The target is an N-acetyltransferase domain-containing protein from Enterococcus.

Target sequence: MVAIHISTPYSKEFFEAINLRKQLLDRKINYRKERRYVTLVAIHDNTMIGTASIQLFTPSVGRIKEIAVLPEFAEKDVESKLIHFAEKYLTNRSKSKSILFGKKLKNLSNTA

Starting nanobody, numbered sequentially along the chain: EVQLVESGGGLVQAGGSLRLSCVASGINIEDNALAWYRQPPGNERDWVATIFESVPNYADSVKGRFTVSRDNAKNTLYLQMNSLEPEDTATYYCWDFNNQIWGQGTLVTVSS

Computed backbone of the complex, before any changes:
């Protein structure tokens, strides 16, 4: 069972998520800049298996950034679950139609 | 060479207080995300607290009793432990999320 939630800025999960992205995508760590985003974590059996960040432009418009998923879970629907969560998050904030920019999303599988 | 060295552990009665120190060398802790973990006897290492940019976060089991802080001039991370309980008995470890290194630990024993 894969659970997705928002990590609290500067929590243990937040730092673990950013470190996972660095490990998987070879990115420089910048925890201060990542605080500006909404950091999503995907958990399986108490283990973080994936992460993504949402950059917000308005209450209803955002961009999902650099999804990272552990290789052993890469062909599962974890990426789709992260995207769906982000879309739901934006819709709940705006109480209206929301826009999630998908330039990076076309590289992600859509099981539906 | 990066090292984290914990000290300040000891035997303390339930209800008492103790302050742990973690002195860093080979790094400047000011820009790093730091944490305390603890390992109760015969158990796994559990997260206790984190601090980054003066923003602390705590495990539910220690909120209101423990305070994490740091002194950048001394390159030292602190854990003030108040209202200690026998369940707080553990070896306490300092962790640096940026460098992903542990200290050697300091033992805290809380007696009834």
């Amino acid at each position: 069972m894969v659970a997705i939630h928002i990590s609290t800025p500067y929590s243990k999960e937040f730092f673990e998520a950013i470190n996972l992205r660095k490990q998987l995508l070879d990115r420089k760590i910048n925890y201060r800049k990542e605080r500006r985003y909404v950091t999503l974590v995907a958990i399986h059996d108490n283990t973080m298996i994936g992460t993504a960040s949402i950059q917000l432009f308005t209450p209803s418009v955002g961009r999902i950034k650099e999804i990272a998923v552990l290789p052993e879970f890469a062909e599962k629907d974890v990426e789709s679950k992260l995207i769906h969560f982000a879309e739901k998050y934006l819709t709940n904030r705006s109480k209206s139609k929301s826009i999630l920019f998908g330039k990076k999303l076309k590289n992600l599988s859509n099981t539906a | 060479e990066v090292q984290l060295v914990e000290s300040g552990g000891g035997l303390v009665q339930a209800g008492g207080s103790l302050r742990l120190s973690c002195v860093a060398s080979g790094i400047n802790i000011e820009d790093n995300a730091l944490a305390w973990y603890r390992q109760p006897p015969g158990n796994e290492r559990d997260w206790v607290a984190t601090i980054f940019e003066s923003v602390p976060n705590y495990a539910d089991s220690v909120k209101g009793r423990f305070t994490v802080s740091r002194d950048n001039a001394k390159n030292t991370l602190y854990l003030q432990m108040n209202s200690l309980e026998p369940e707080d008995t553990a070896t306490y470890y300092c962790w640096d999320f940026n460098n992903q290194i542990w200290g050697q630990g300091t033992l805290v024993t809380v007696s009834s």

All structures and effects described here are computed predictions that have not been verified by experiment.

## Mutant 1: F97I

With F97I in CDR3, predicted binding is weaker than for the starting nanobody, which serves as the template. The binder's Phe97 lies against target Lys12 and Phe15, and its backbone forms a hydrogen bond to target Asn19. The mutant has no reliably modelled binding position. Isoleucine is also hydrophobic, but probably cannot replace the broad, flat face of the ring.

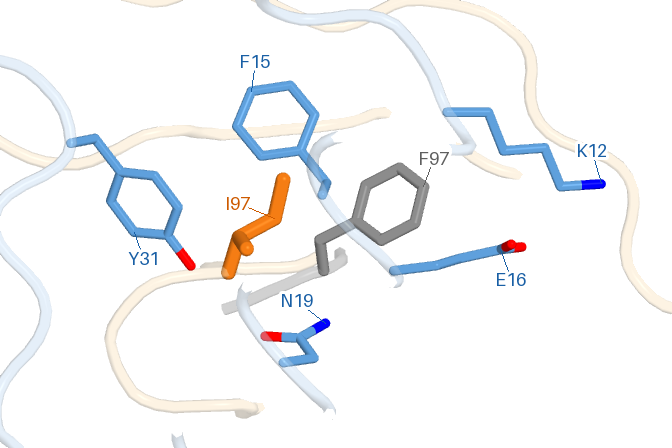
F97I near target Lys12, Phe15 and Asn19, with the old side chain in gray, the new one in orange and target residues in blue. These views use one predicted model apiece and draw its polar contacts as dashes; the text follows the consensus of the predictions, so the two can differ.

## Mutant 2: F52Y

The CDR2 substitution F52Y is computed to be unfavorable. In the template, Phe52 nestles among the target's aromatic Tyr10, Phe15 and Tyr31. Tyrosine adds only a hydroxyl, yet the predicted complex becomes uncertain, suggesting that this site lacks either room or a partner for a polar tip.

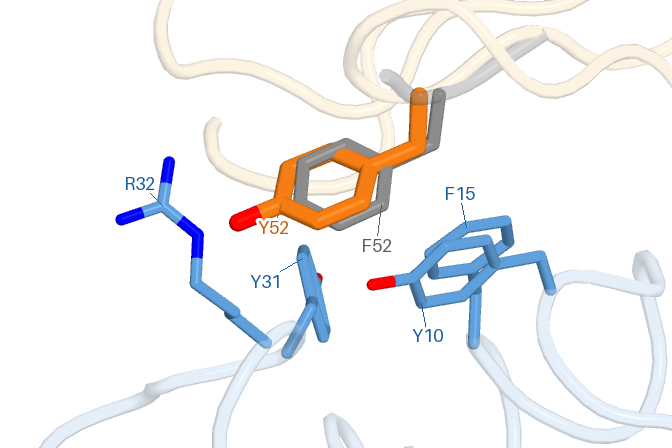
F52Y with target Tyr10, Phe15, Tyr31 and Arg32.

## Mutant 3: T50L

The T50L mutant, also altered in CDR2, is predicted to bind more weakly. The binder's Thr50 touches target Phe15. Leucine might seem a natural neighbor for that ring, but no convincing arrangement emerges, perhaps because the larger side chain does not fit.

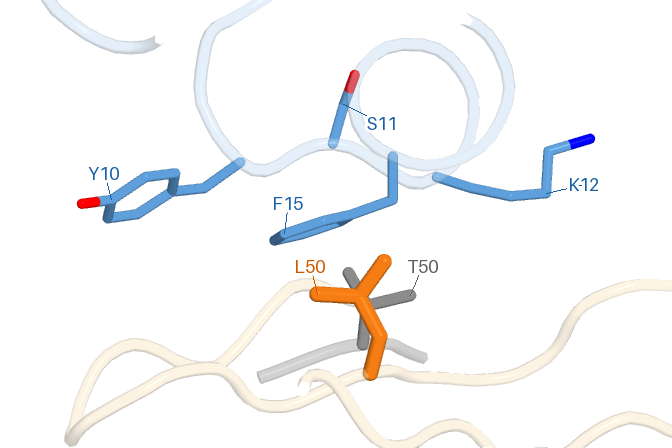
T50L with target Tyr10, Lys12 and Phe15.

## Mutant 4: A33Y

Introducing A33Y into CDR1 weakens predicted binding. The small methyl group of Ala33 sits against target Phe15 and Tyr31. A tyrosine would likely crowd these rings, and the model cannot place the mutant with confidence.

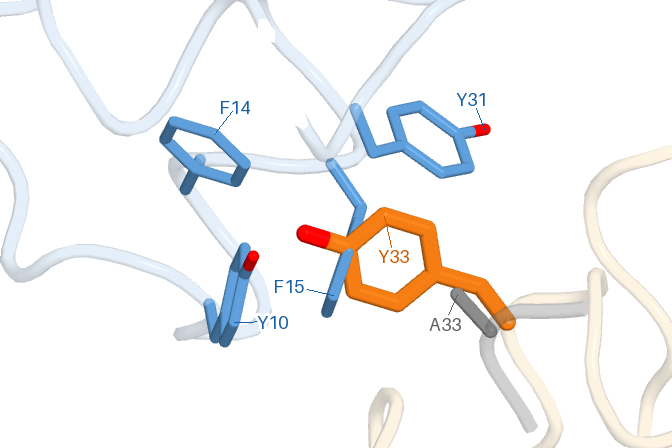
A33Y overlaid on the template complex, with target Tyr10, Phe15 and Tyr31.

## Mutant 5: D31S

Predicted binding is weaker with D31S in CDR1. The binder's Asp31 makes no consistent contact with the target in this template, yet serine leaves the binding position in doubt. The contacts do not explain the result, although the loss of a negative charge near target Arg32 may matter.

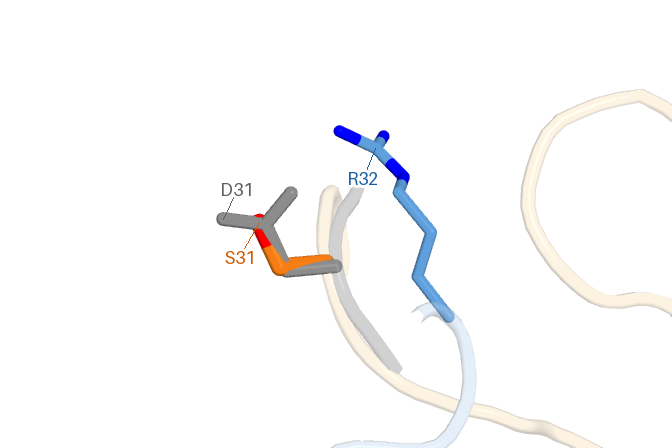
D31S with target Arg32.

## Mutant 6: F52W

The F52W substitution is computed to be unfavorable. Tryptophan preserves aromatic character, but the fit of Phe52 against target Tyr10, Phe15 and Tyr31 gives way to an unreliable complex. Together with F52Y, this suggests little tolerance for anything larger than a phenyl ring.

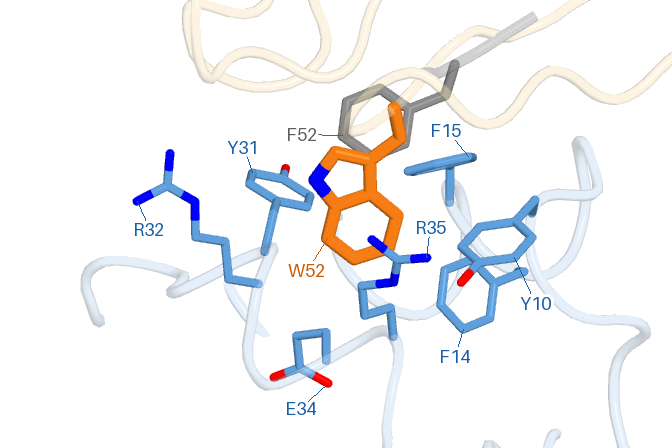
F52W with target Tyr10, Phe15, Tyr31 and Arg32.

## Mutant 7: E53D

With E53D in CDR2, the nanobody is predicted to bind much more tightly. The original Glu53 forms a hydrogen bond to target Tyr10, and both touches and makes a salt bridge with target Arg32. Asp53 keeps the salt bridge and rests against Tyr10.

These contact changes alone do not account for so large a gain. Aspartate is one methylene shorter, so it may present the same charge with less flexibility to lose on binding. This mutant becomes the template.

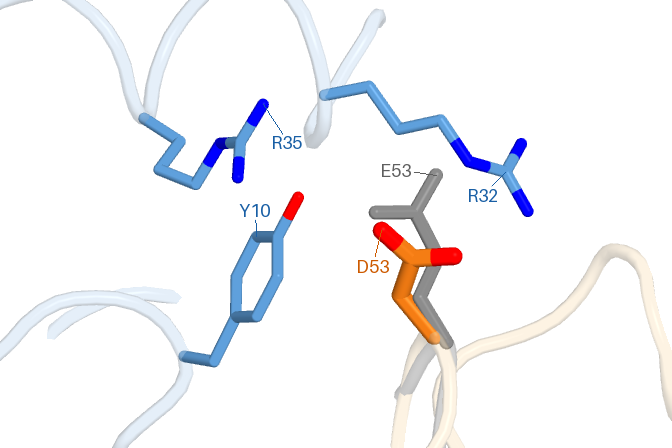
E53D with target Tyr10, Arg32 and Arg35.

## Mutant 8: N98T

Adding N98T in CDR3 makes predicted binding stronger. Whereas Asn98 simply touches target Tyr31, Thr98 forms a hydrogen bond to it, and its backbone forms another to target Lys22. Threonine's compact, branched side chain may hold a polar group in a better position.

Other binder residues adjust too. Asp31 gains a salt bridge with target Arg32, while Phe97 gains contact with target Glu16 and loses its backbone bond to Asn19. Framework Arg70 comes close to target Arg32, a potentially repulsive pairing. The template is now E53D/N98T.

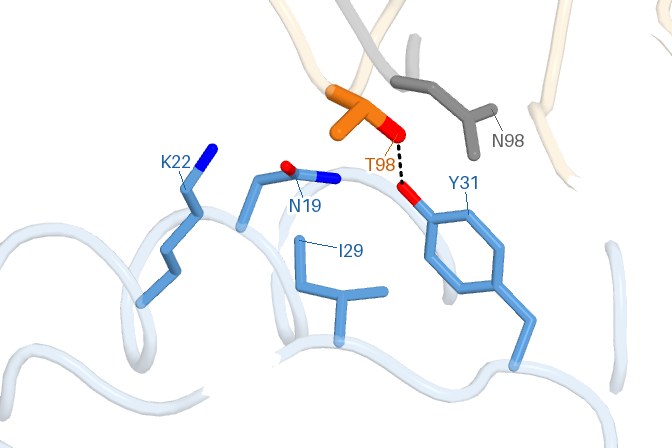
N98T with target Asn19, Lys22, Ile29 and Tyr31.

## Mutant 9: V55T

The CDR2 substitution V55T leaves predicted binding essentially unchanged. Valine and threonine have similar shapes, and both lie against target Tyr10. Shape seems to matter more here than the choice of methyl or hydroxyl. The template keeps Val55.

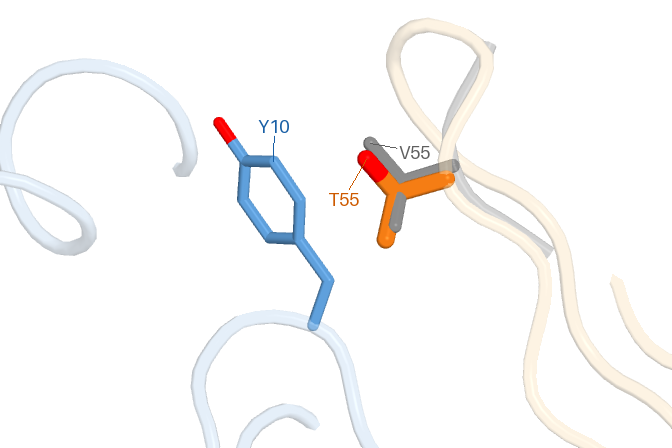
V55T with target Tyr10.

## Mutant 10: D53G

The D53G mutant is predicted to bind far more weakly. In the current template, Asp53 touches target Tyr10 and Arg32 and pairs its charge with the arginine. Glycine removes the side chain and may loosen the loop, and no dependable complex is found. A carboxylate appears valuable here, with aspartate presenting it better than glutamate.

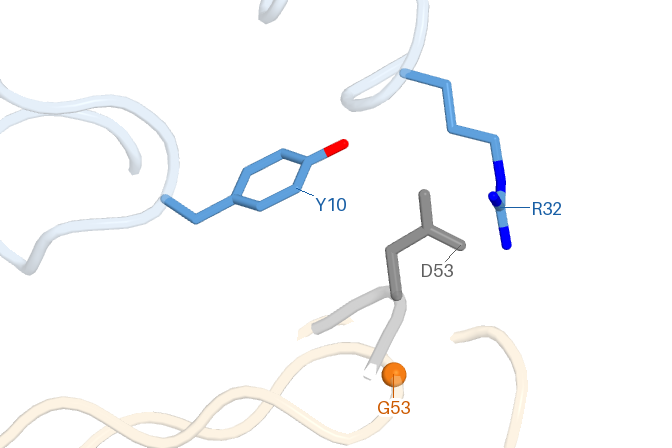
D53G with target Tyr10 and Arg32.

## Mutant 11: F97L

For F97L, predicted binding is much weaker. The binder's Phe97 now spans target Lys12, Phe15 and Glu16, whereas the leucine mutant has no well-defined placement. As with isoleucine, hydrophobicity without a ring seems insufficient.

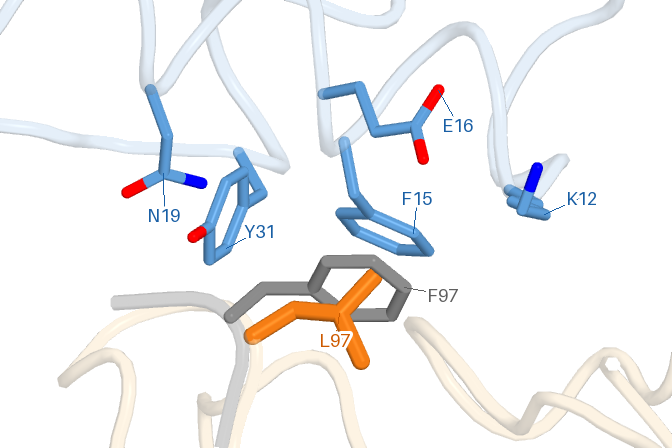
F97L overlaid on the template complex, with target Lys12, Phe15 and Glu16.

## Mutant 12: D31I

The D31I substitution is computed to be strongly unfavorable. Isoleucine cannot form the salt bridge that Asp31 now makes with target Arg32, and the modelled complex loses definition. Serine and isoleucine differ in size and polarity but both lack the negative charge, which points to charge as the useful feature.

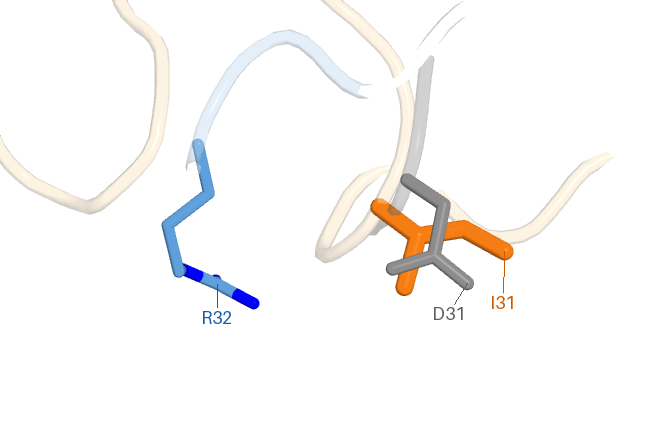
D31I with target Arg32.

## Mutant 13: F52E

Predicted binding becomes far weaker with F52E. In this template, Phe52 contacts target Arg32 as well as Tyr10, Phe15 and Tyr31. Glutamate could in principle pair with the arginine, but the mutant finds no convincing position. Losing the ring and placing a charge among aromatic side chains probably cost more than that pairing could return.

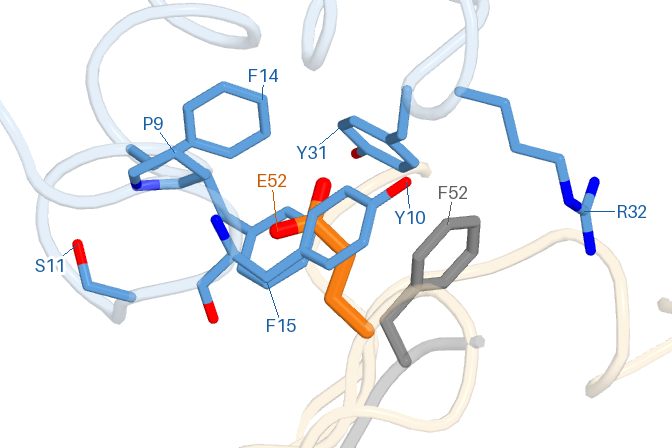
F52E overlaid on the template complex, with target Tyr10, Phe15, Tyr31 and Arg32.

## Mutant 14: T98L

With T98L, the nanobody is predicted to bind much more weakly. Thr98 forms hydrogen bonds to target Tyr31 and, through its backbone, to Lys22, while the leucine mutant cannot be placed reliably. Leucine is bulkier and has no polar group for Tyr31, and either difference could be responsible.

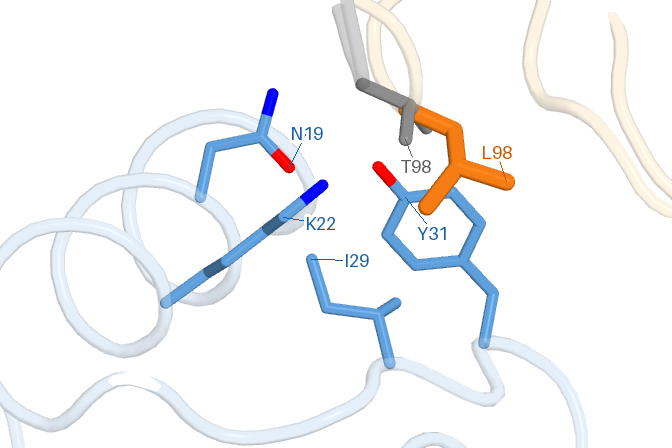
T98L with target Asn19, Lys22, Ile29 and Tyr31.

## Mutant 15: F97Y

The F97Y substitution is computed to be highly unfavorable. Tyr97 still touches target Phe15, but loses the contacts that phenylalanine makes with target Lys12 and Glu16. The added hydroxyl may force the ring to shift, so aromatic character alone does not appear to be enough.

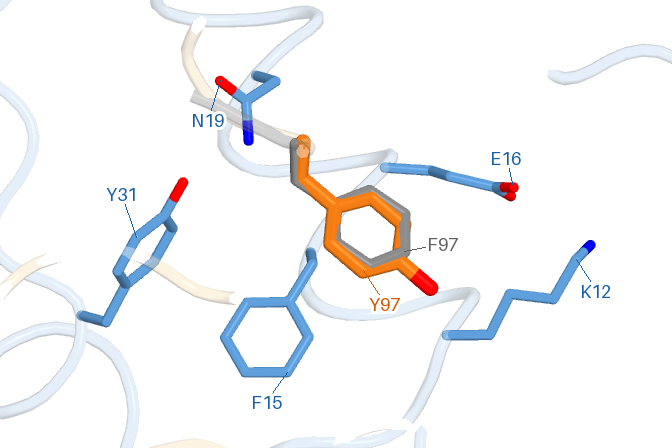
F97Y with target Lys12, Phe15 and Glu16.

## Mutant 16: F97E

Predicted binding is much weaker for F97E. The ring that covers target Lys12, Phe15 and Glu16 is gone, and the binding position becomes uncertain. Glutamate might attract Lys12, but it offers little nonpolar surface to Phe15 and could repel Glu16.

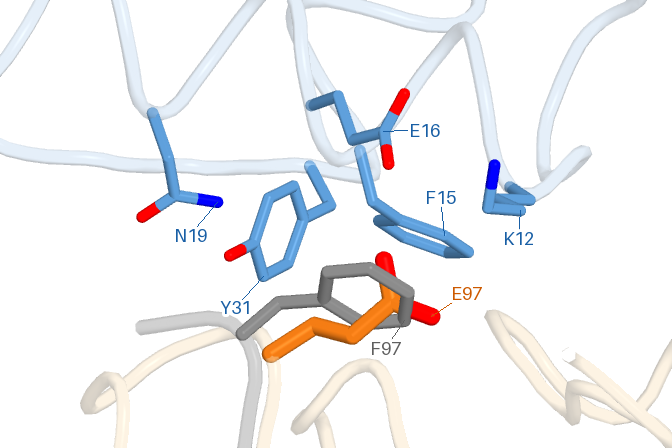
F97E overlaid on the template complex, with target Lys12, Phe15 and Glu16.

## Mutant 17: A33P

The A33P mutant is predicted to bind more tightly. Like alanine, Pro33 lies against target Phe15 and Tyr31, and elsewhere the backbone bond from binder Thr98 to target Lys22 is lost. The contacts therefore do not explain the gain. Proline may fill the space more snugly without the bulk of tyrosine, and it may also stiffen CDR1. The substitution is carried forward.

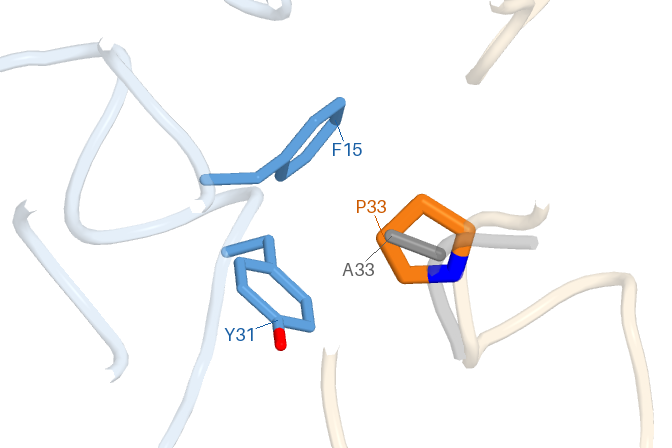
A33P with target Phe15 and Tyr31.

## The resulting nanobody

The best design is A33P/E53D/N98T. Its predicted binding is far stronger than that of the starting nanobody, although the interface is modelled with only moderate confidence.

Final sequence: EVQLVESGGGLVQAGGSLRLSCVASGINIEDNPLAWYRQPPGNERDWVATIFDSVPNYADSVKGRFTVSRDNAKNTLYLQMNSLEPEDTATYYCWDFTNQIWGQGTLVTVSS

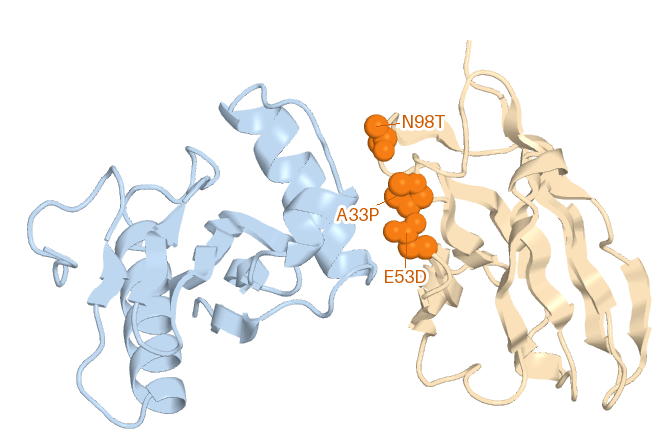
The whole final complex, with the target in pale blue, the binder in pale orange and the side chains of A33P/E53D/N98T as orange spheres.

## What the target asks of a binder

The predictions favor a close fit to the target's aromatic Tyr10, Phe15 and Tyr31. Binder Phe52 lies among these rings, and Phe97 covers Phe15 together with its helical neighbors Lys12 and Glu16. Phenylalanine is preferred to every alternative tried at both positions. Nearby, compact side chains do best: proline at binder position 33 and threonine at 50.

Around this core, the predictions favor aspartates at binder positions 31 and 53 to pair with target Arg32, and threonine at 98 to form a hydrogen bond with target Tyr31. Position 55 accepts valine or threonine against target Tyr10. Further contacts, not tested by substitution, link binder Trp47 to target Lys12, Asn57 to Tyr10 and Ser11, and the Glu30 backbone to Arg32.

The changes to avoid, by these predictions, are bulky side chains at binder positions 33, 50 and 98, loss of negative charge at 31 or 53, and replacement of Phe52 or Phe97, even by a close relative such as tyrosine.